# Mutating a nanobody against a DUF1488 family protein

The target is a DUF1488 family protein from Paraburkholderia: MFDVPLLHIEDDVLFSYQIGGRVHQIQVTAQCLSAIFRSDGSQEGNEISVRENAEQILRVASDKVMRGALSPVRVNATDF

The starting nanobody, numbered sequentially along its chain: EVQLVESGGGLVQAGGSLRLSCVASGITSDNNFMAWYRQPPGNERDWVATILGDKISYADSVKGRFTVSRDNAKNTLYLQMNSLEPEDTATYYCWDFDNAIWGQGTLVTVSS

In silico complex, binder last:
């Protein structure tokens, strides 16, 4: 179970996660939650979508970090 | 070495108000990205509010009743809680997102 504290800024969901020995801020955009993960747009639905799709989210975020992305690392609909 | 200490919790009747404080100390990171969470008895911690610079977001269940503010001179984050309901009973924690640290928590009990 992905059990990291999640927080919201507007309709985006953010969390901290260790990638490559460093802590990164990861931002899952509202568009990603809606279009890719089919969230209903509620705060609870958005949190569930992040927890259920954490593996895909972290794969995208890890790729971006390896290519030099700085925090917050955005995971957007166009990354899928 | 950043430390967070919450205070201001207590027993209050429904409809009442409390103001919680979270004092940050240690090596400064400007404490720009902070959040409040709460843990009702026997439940998991739930997100309550976020502050990032001038952006503030609230959980739907507290919107209109709770207000986050900050006093940078005192390194203190506040949560003003109005129109309290028994469902607001919880231990309230502040969270420093950049440092990934919790405070110790302060208990709020709202009686009907």
């Amino acid at each position: 179970m992905f059990d990291v504290p999640l927080l919201h800024i507007e309709d985006d969901v953010l969390f901290s996660y260790q990638i490559g020995g460093r802590v990164h801020q990861i931002q899952v955009t509202a568009q990603c939650l809606s279009a890719i993960f089919r969230s209903d747009g509620s705060q609870e639905g958005n949190e569930i979508s992040v927890r259920e799709n954490a593996e895909q989210i972290l794969r995208v975020a890890s790729d971006k970090v390896m290519r030099g992305a700085l925090s917050p690392v955005r995971v957007n609909a166009t990354d899928f | 070495e950043v430390q967070l200490v919450e205070s201001g919790g207590g027993l209050v009747q429904a409809g009442g108000s409390l103001r919680l404080s979270c004092v940050a100390s240690g090596i400064t990171s400007d404490n720009n990205f902070m959040a409040w969470y709460r843990q009702p008895p026997g439940n998991e911690r739930d997100w309550v509010a976020t502050i990032l610079g001038d952006k503030i977001s609230y959980a739907d269940s507290v919107k209109g009743r709770f207000t986050v503010s900050r006093d940078n001179a005192k390194n203190t984050l506040y949560l003003q809680m109005n129109s309290l309901e028994p469902e607001d009973t919880a231990t309230y924690y502040c969270w420093d997102f950049d440092n990934a640290i919790w405070g110790q928590g302060t208990l709020v009990t709202v009686s009907s």

All structures and effects on binding are computed, and none has been measured.

Trial 1. S57G/A59P has a much lower predicted affinity than the starting design. In the binder's CDR2, S57 hydrogen-bonds to the backbone of target E10, while A59 only grazes target Q43. Glycine removes the hydroxyl and proline constrains the backbone. Either could unsettle this region, but the variant cannot be placed reliably on the target.

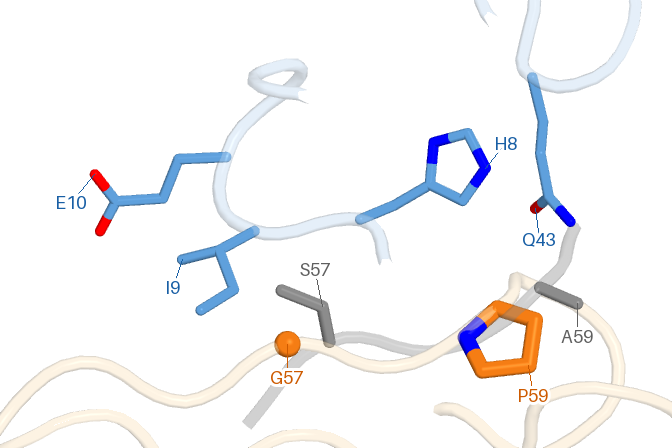
S57G/A59P near target H8, I9, E10 and Q43, with old side chains in gray, new ones in orange and target residues in blue. In every panel, a dashed line is a polar contact in that particular model; only those that persist from model to model count as bonds in the text.

Trial 2. Y58R/A59P/F97Y is expected to be a far weaker binder. Originally, the backbone of binder Y58 bonds to target Q43, and F97 in CDR3 lies against target L7, L14, F15, S16 and Q25. The mutations add a charge, a rigid proline and a hydroxyl, and no dependable complex emerges to separate their effects.

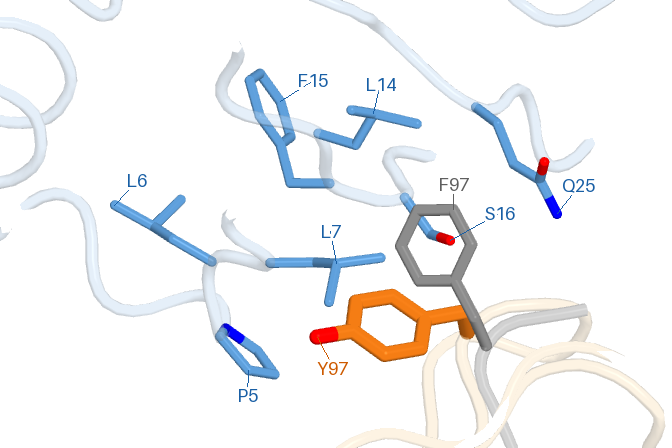
F97Y beside target L7, L14, F15, S16 and Q25.

Trial 3. T50W/F97M is computed to be highly unfavorable. Binder T50, in CDR2, touches target L7 and I9 and hydrogen-bonds to the backbone of target H8. Tryptophan may be too bulky for this spot, though methionine also replaces the broadly contacting F97 ring, and the binding mode is uncertain.

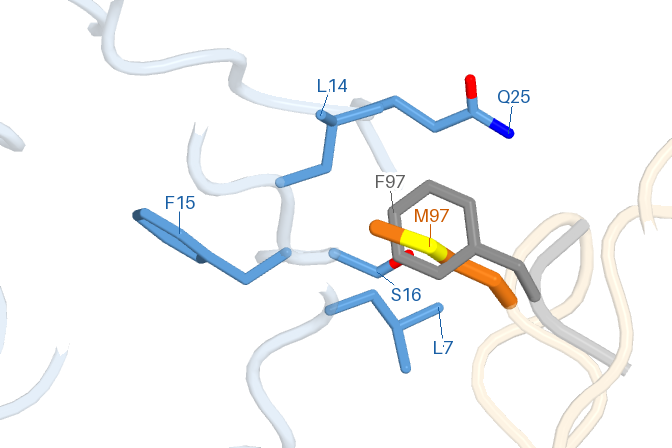
F97M with target L7, L14, F15, S16 and Q25.

Trial 4. F33Q/A35R is much less likely to bind, by the model. In CDR1, binder F33 covers target L7, I9 and L14, and A35 just reaches L7. Polar and charged groups plausibly suit this hydrophobic patch poorly, but there is no trustworthy placement to confirm that.

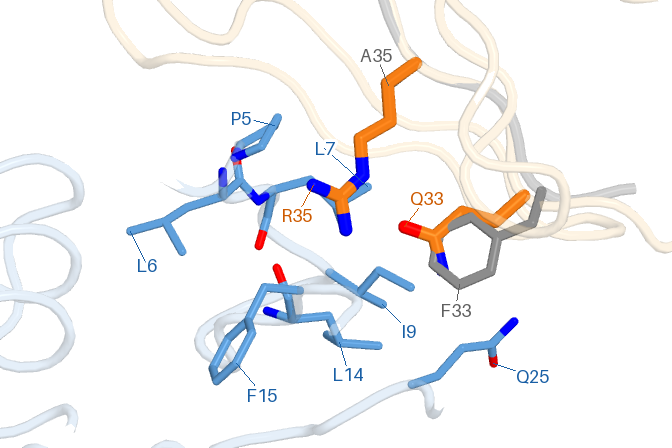
F33Q/A35R laid onto the earlier design's pose, near target L7, I9 and L14.

Trial 5. F33L/W95V is inferior by the score, so the starting design remains the running best. Binder L33 keeps target L7 and L14 and trades I9 for Q25. In CDR3, W95 rests against target P5, whereas valine makes no lasting contact, and binder F97 also loses target L14, F15 and Q25. Removing a favorable stack of aromatic ring against proline is a likely cost.

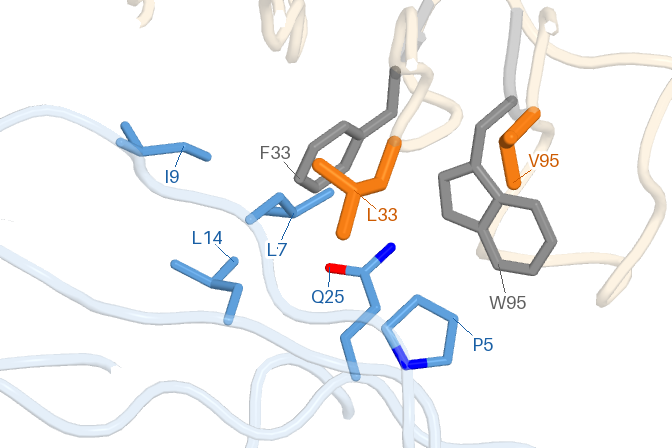
F33L/W95V around target P5, L7, I9, L14 and Q25.

Trial 6. F33V/D98N raises predicted affinity and becomes the running best. Binder V33 retains target L7 and I9 but gives up L14, and binder T50 loses L7. In CDR3, N98 hydrogen-bonds to target Q25 as aspartate did. A neutral amide may be easier to bury than a charge, but the contacts themselves do not explain the gain.

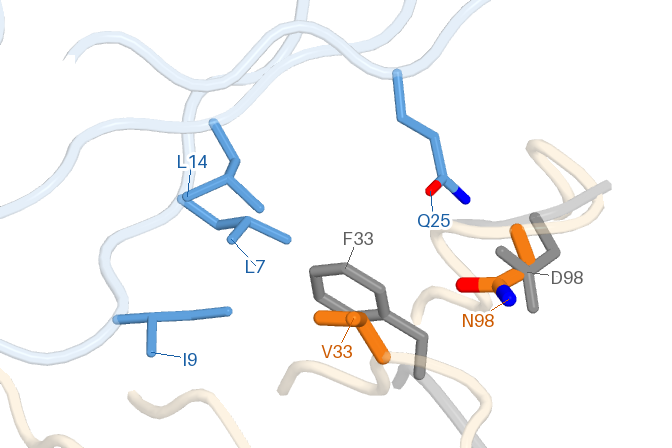
F33V/D98N with target L7, I9, L14 and Q25.

Trial 7. With T50L/A59N, predicted affinity falls far below that of the running best. Leucine lacks the hydroxyl that binder T50 can offer the backbone of target H8, and asparagine adds bulk near target Q43. The model finds no convincing arrangement, leaving the cause open.

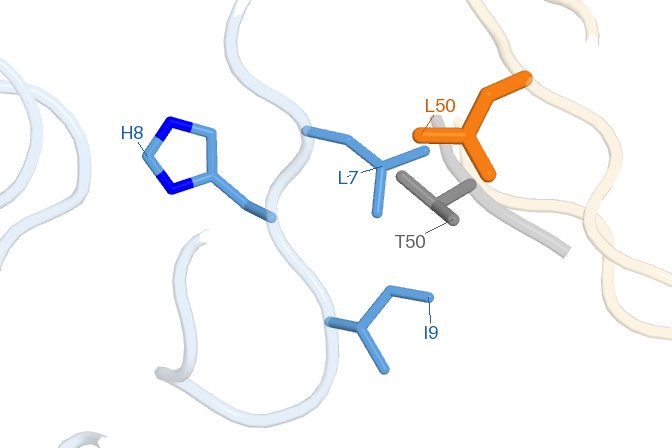
T50L next to target L7, H8 and I9.

Trial 8. S29V/F97Q is expected to be a stronger binder and is carried forward. Binder position 29, in CDR1, has no persistent target contact in either form. Q97 loses target L14 but keeps L7, F15, Q25 and its backbone bond to S16, while adding hydrogen bonds to S16 and the F15 backbone. An amide seems well matched to the polar groups of this target strand, although its effect is not isolated.

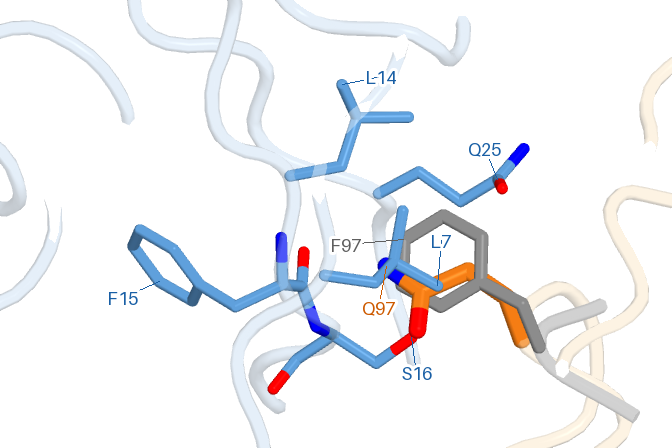
F97Q among target L7, L14, F15, S16 and Q25.

Trial 9. N31L/N32Q/Q97N is superior by the score and becomes the running best. Neither binder position 31 nor 32 engages the target consistently, before or after. The shorter N97 gives up target F15, keeps L7 and both bonds to S16, and now hydrogen-bonds to Q25. Binder V33 regains target L14, and N98 settles against Q25. The fit may be snugger, though the CDR1 mutations could also contribute indirectly.

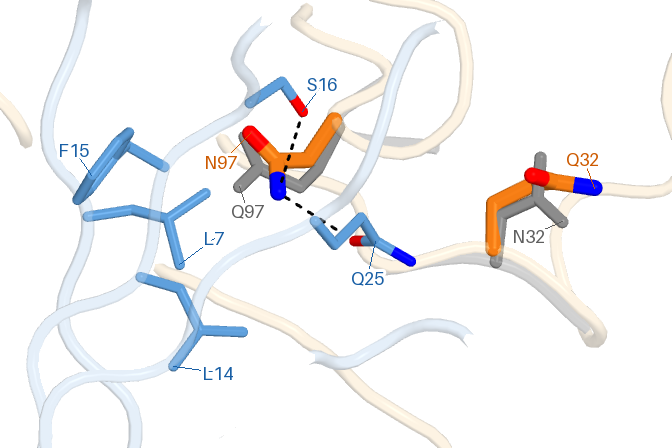
Q97N and N32Q, shown with target L7, L14, F15, S16 and Q25.

Trial 10. S57G/Y58E/W95L is computed to be strongly unfavorable. Binder E58 preserves the backbone bond to target Q43, but G57 loses the bond to target E10, and L95 leaves target P5 and merely brushes L7. Other contacts shift, with binder A35 gaining target L7 as V33 loses it. Such gains apparently cannot offset the losses.

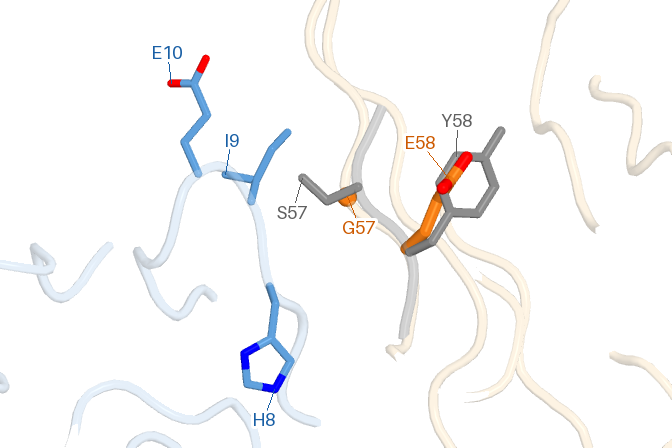
S57G/Y58E near target H8, I9 and E10.

Trial 11. T50I/N98D has a sharply lower predicted affinity. Isoleucine is branched like binder T50 but has no hydroxyl for the target H8 backbone, and aspartate restores a charge beside target Q25. Both are plausible costs, but the complex is too uncertain to show either.

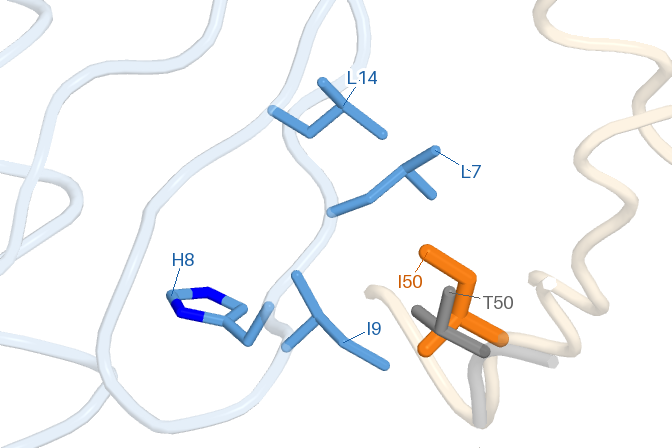
T50I with target L7, H8, I9 and L14.

Trial 12. By the model, A35I/Y58L is far less likely to bind, and it has no reliable docking. Binder A35 sits at the edge of target L7, where isoleucine, like arginine earlier, may not fit. Binder Y58 reaches target Q43 through its backbone, so any cost of losing its ring might be indirect.

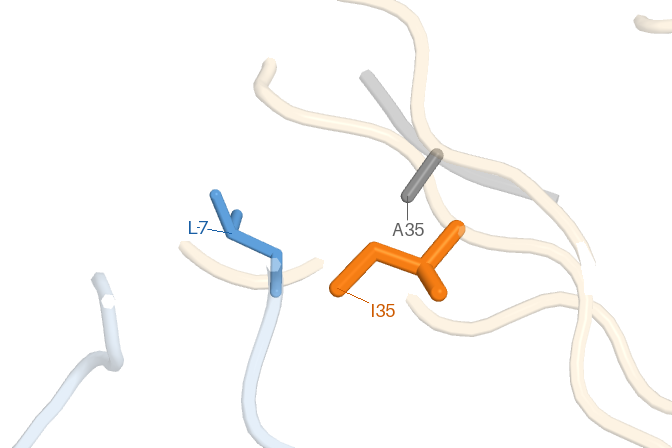
A35I beside target L7.

Trial 13. V33H/I56T/N98D is expected to be a much weaker binder, and it docks differently. Binder H33 leaves target L7 and L14 for L70 and P72. Binder D98 leaves target Q25, forming a salt bridge with R74 and a backbone bond to K64, while binder position 56 stays out of steady contact. These pairings belong to another pose and say little about the original site.

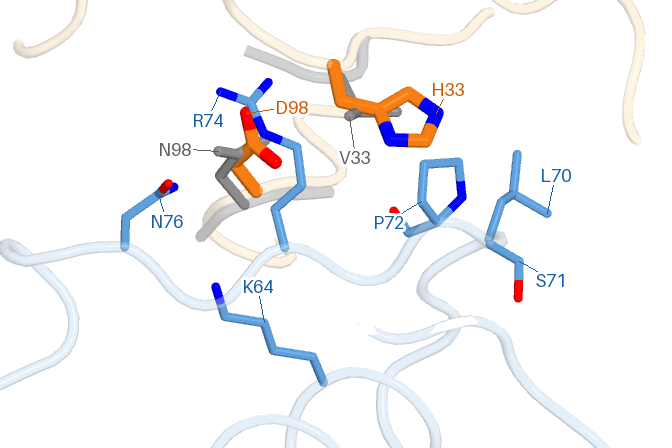
V33H/N98D near target K64, L70, P72 and R74, with the old binder laid onto the new pose.

Trial 14. S57P/A59N lowers predicted affinity. Binder P57 exchanges the hydrogen bond to the target E10 backbone for contact with I9, and N59 gains a bond to target Q43. Among other shifts, binder V33 and W47 lose target L7, and T50 loses I9. The new bond seems a poor trade for the disturbed grip on this strand.

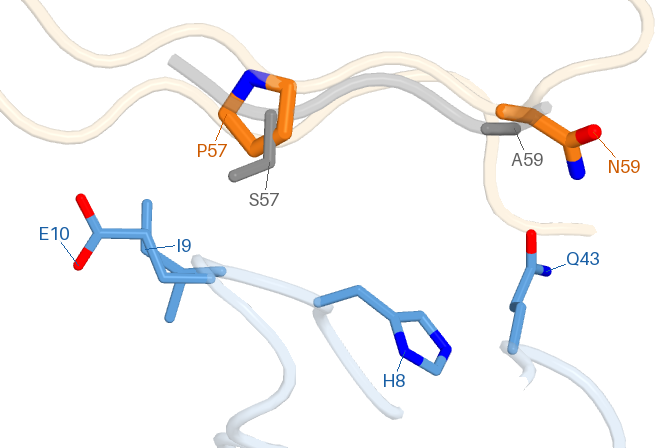
S57P/A59N with target H8, I9, E10 and Q43.

Trial 15. V29I/K55R leaves predicted affinity about the same and is not kept. Binder position 29 still has no regular target contact. In CDR2, K55 only skims target I9 and E10, whereas R55 forms a salt bridge with E10, and binder V33 loses target L14. A salt bridge at the rim may earn little because water competes for both charges.

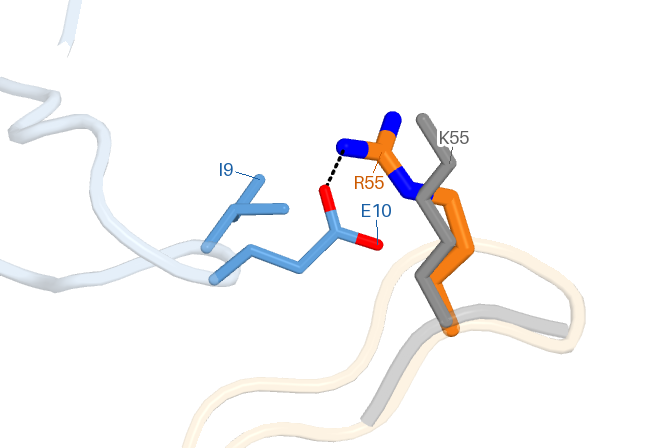
K55R near target I9 and E10.

Trial 16. A59L/W95I is markedly inferior by the score. Binder L59 hardly reaches target Q43, much like alanine, and I95 loses target P5. Binder K55 gains target I9 and a salt bridge with E10, evidently without compensating. Valine, leucine and isoleucine all miss P5, suggesting that the tryptophan ring matters, though each comes with other mutations.

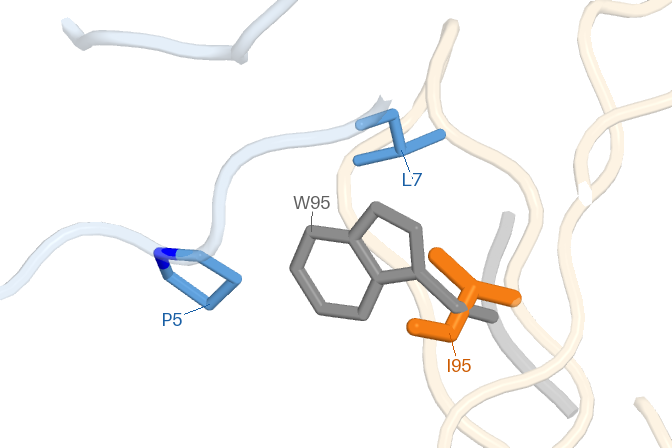
W95I with target P5 and L7.

Trial 17. V33T/T50M is computed to be roughly neutral, so the running best stays. Binder T33 keeps target L7 and L14 and adds a hydrogen bond to Q25. M50 keeps target L7 and I9 but loses the H8 backbone bond, and binder K55 replaces L52 against I9. The bond to H8 is thus dispensable here, perhaps because flexible methionine fits well or because T33 compensates.

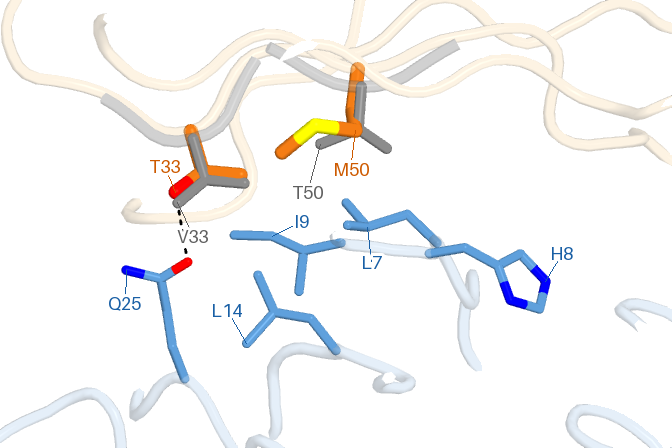
V33T/T50M around target L7, H8, I9, L14 and Q25.

Trial 18. For T50L/L52I, predicted affinity is much lower. Binder L50 still touches target L7 and I9 but drops the H8 bond, and I52 nearly loses I9. Binder S57 switches from the backbone of target E10 to that of H8, and V33 loses L7. Given the result with methionine, side-chain shape may matter as much as the missing hydroxyl.

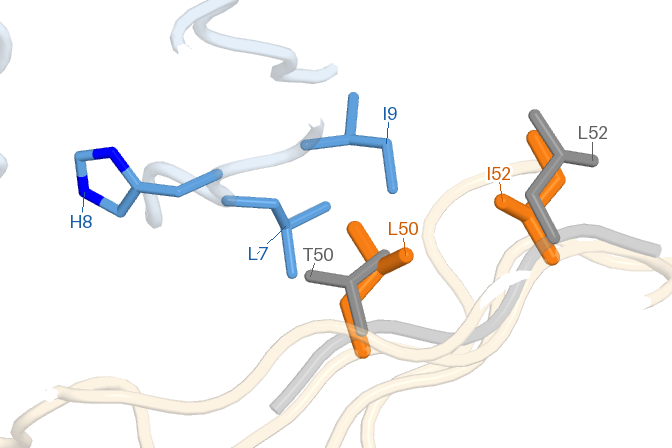
T50L/L52I beside target L7, H8 and I9.

The overall best design comes from trial 9 and carries S29V/N31L/N32Q/F33V/F97N/D98N. It is expected to be a far stronger binder than the starting design, and its interface is modeled with confidence.

Its sequence is: EVQLVESGGGLVQAGGSLRLSCVASGITVDLQVMAWYRQPPGNERDWVATILGDKISYADSVKGRFTVSRDNAKNTLYLQMNSLEPEDTATYYCWDNNNAIWGQGTLVTVSS

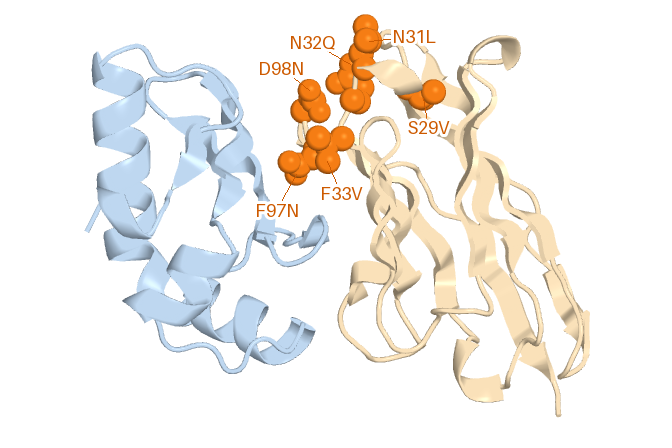
The final complex, with the target in pale blue, the binder in pale orange and side chains that differ from the start as orange spheres.

The predictions favor a binder that covers the target's stretch from P5 to E10 with nonpolar surface while hydrogen-bonding to its backbone. Binder W95 and framework residues Y37 and W102 supply aromatic rings around target P5. Binder V33, W47, T50 and L52 cover the hydrophobic patch of target L7, I9 and L14, with small valine or threonine fitting at position 33. Binder Y37, T50 and S57 bond to the backbone at target L6, H8 and E10, respectively, while the backbones of binder Y58 and D60 hold target Q43. Opposite target S16 and Q25, the model prefers neutral amides at binder positions 97 and 98.

The predictions argue against shrinking binder W95, enlarging A35, replacing S57, Y58 or A59, restoring the charge at 98, or putting tryptophan, leucine or isoleucine at 50. An added salt bridge to target E10 brings no evident benefit. Since every trial combines mutations, these preferences are inferred from patterns and do not isolate any single residue.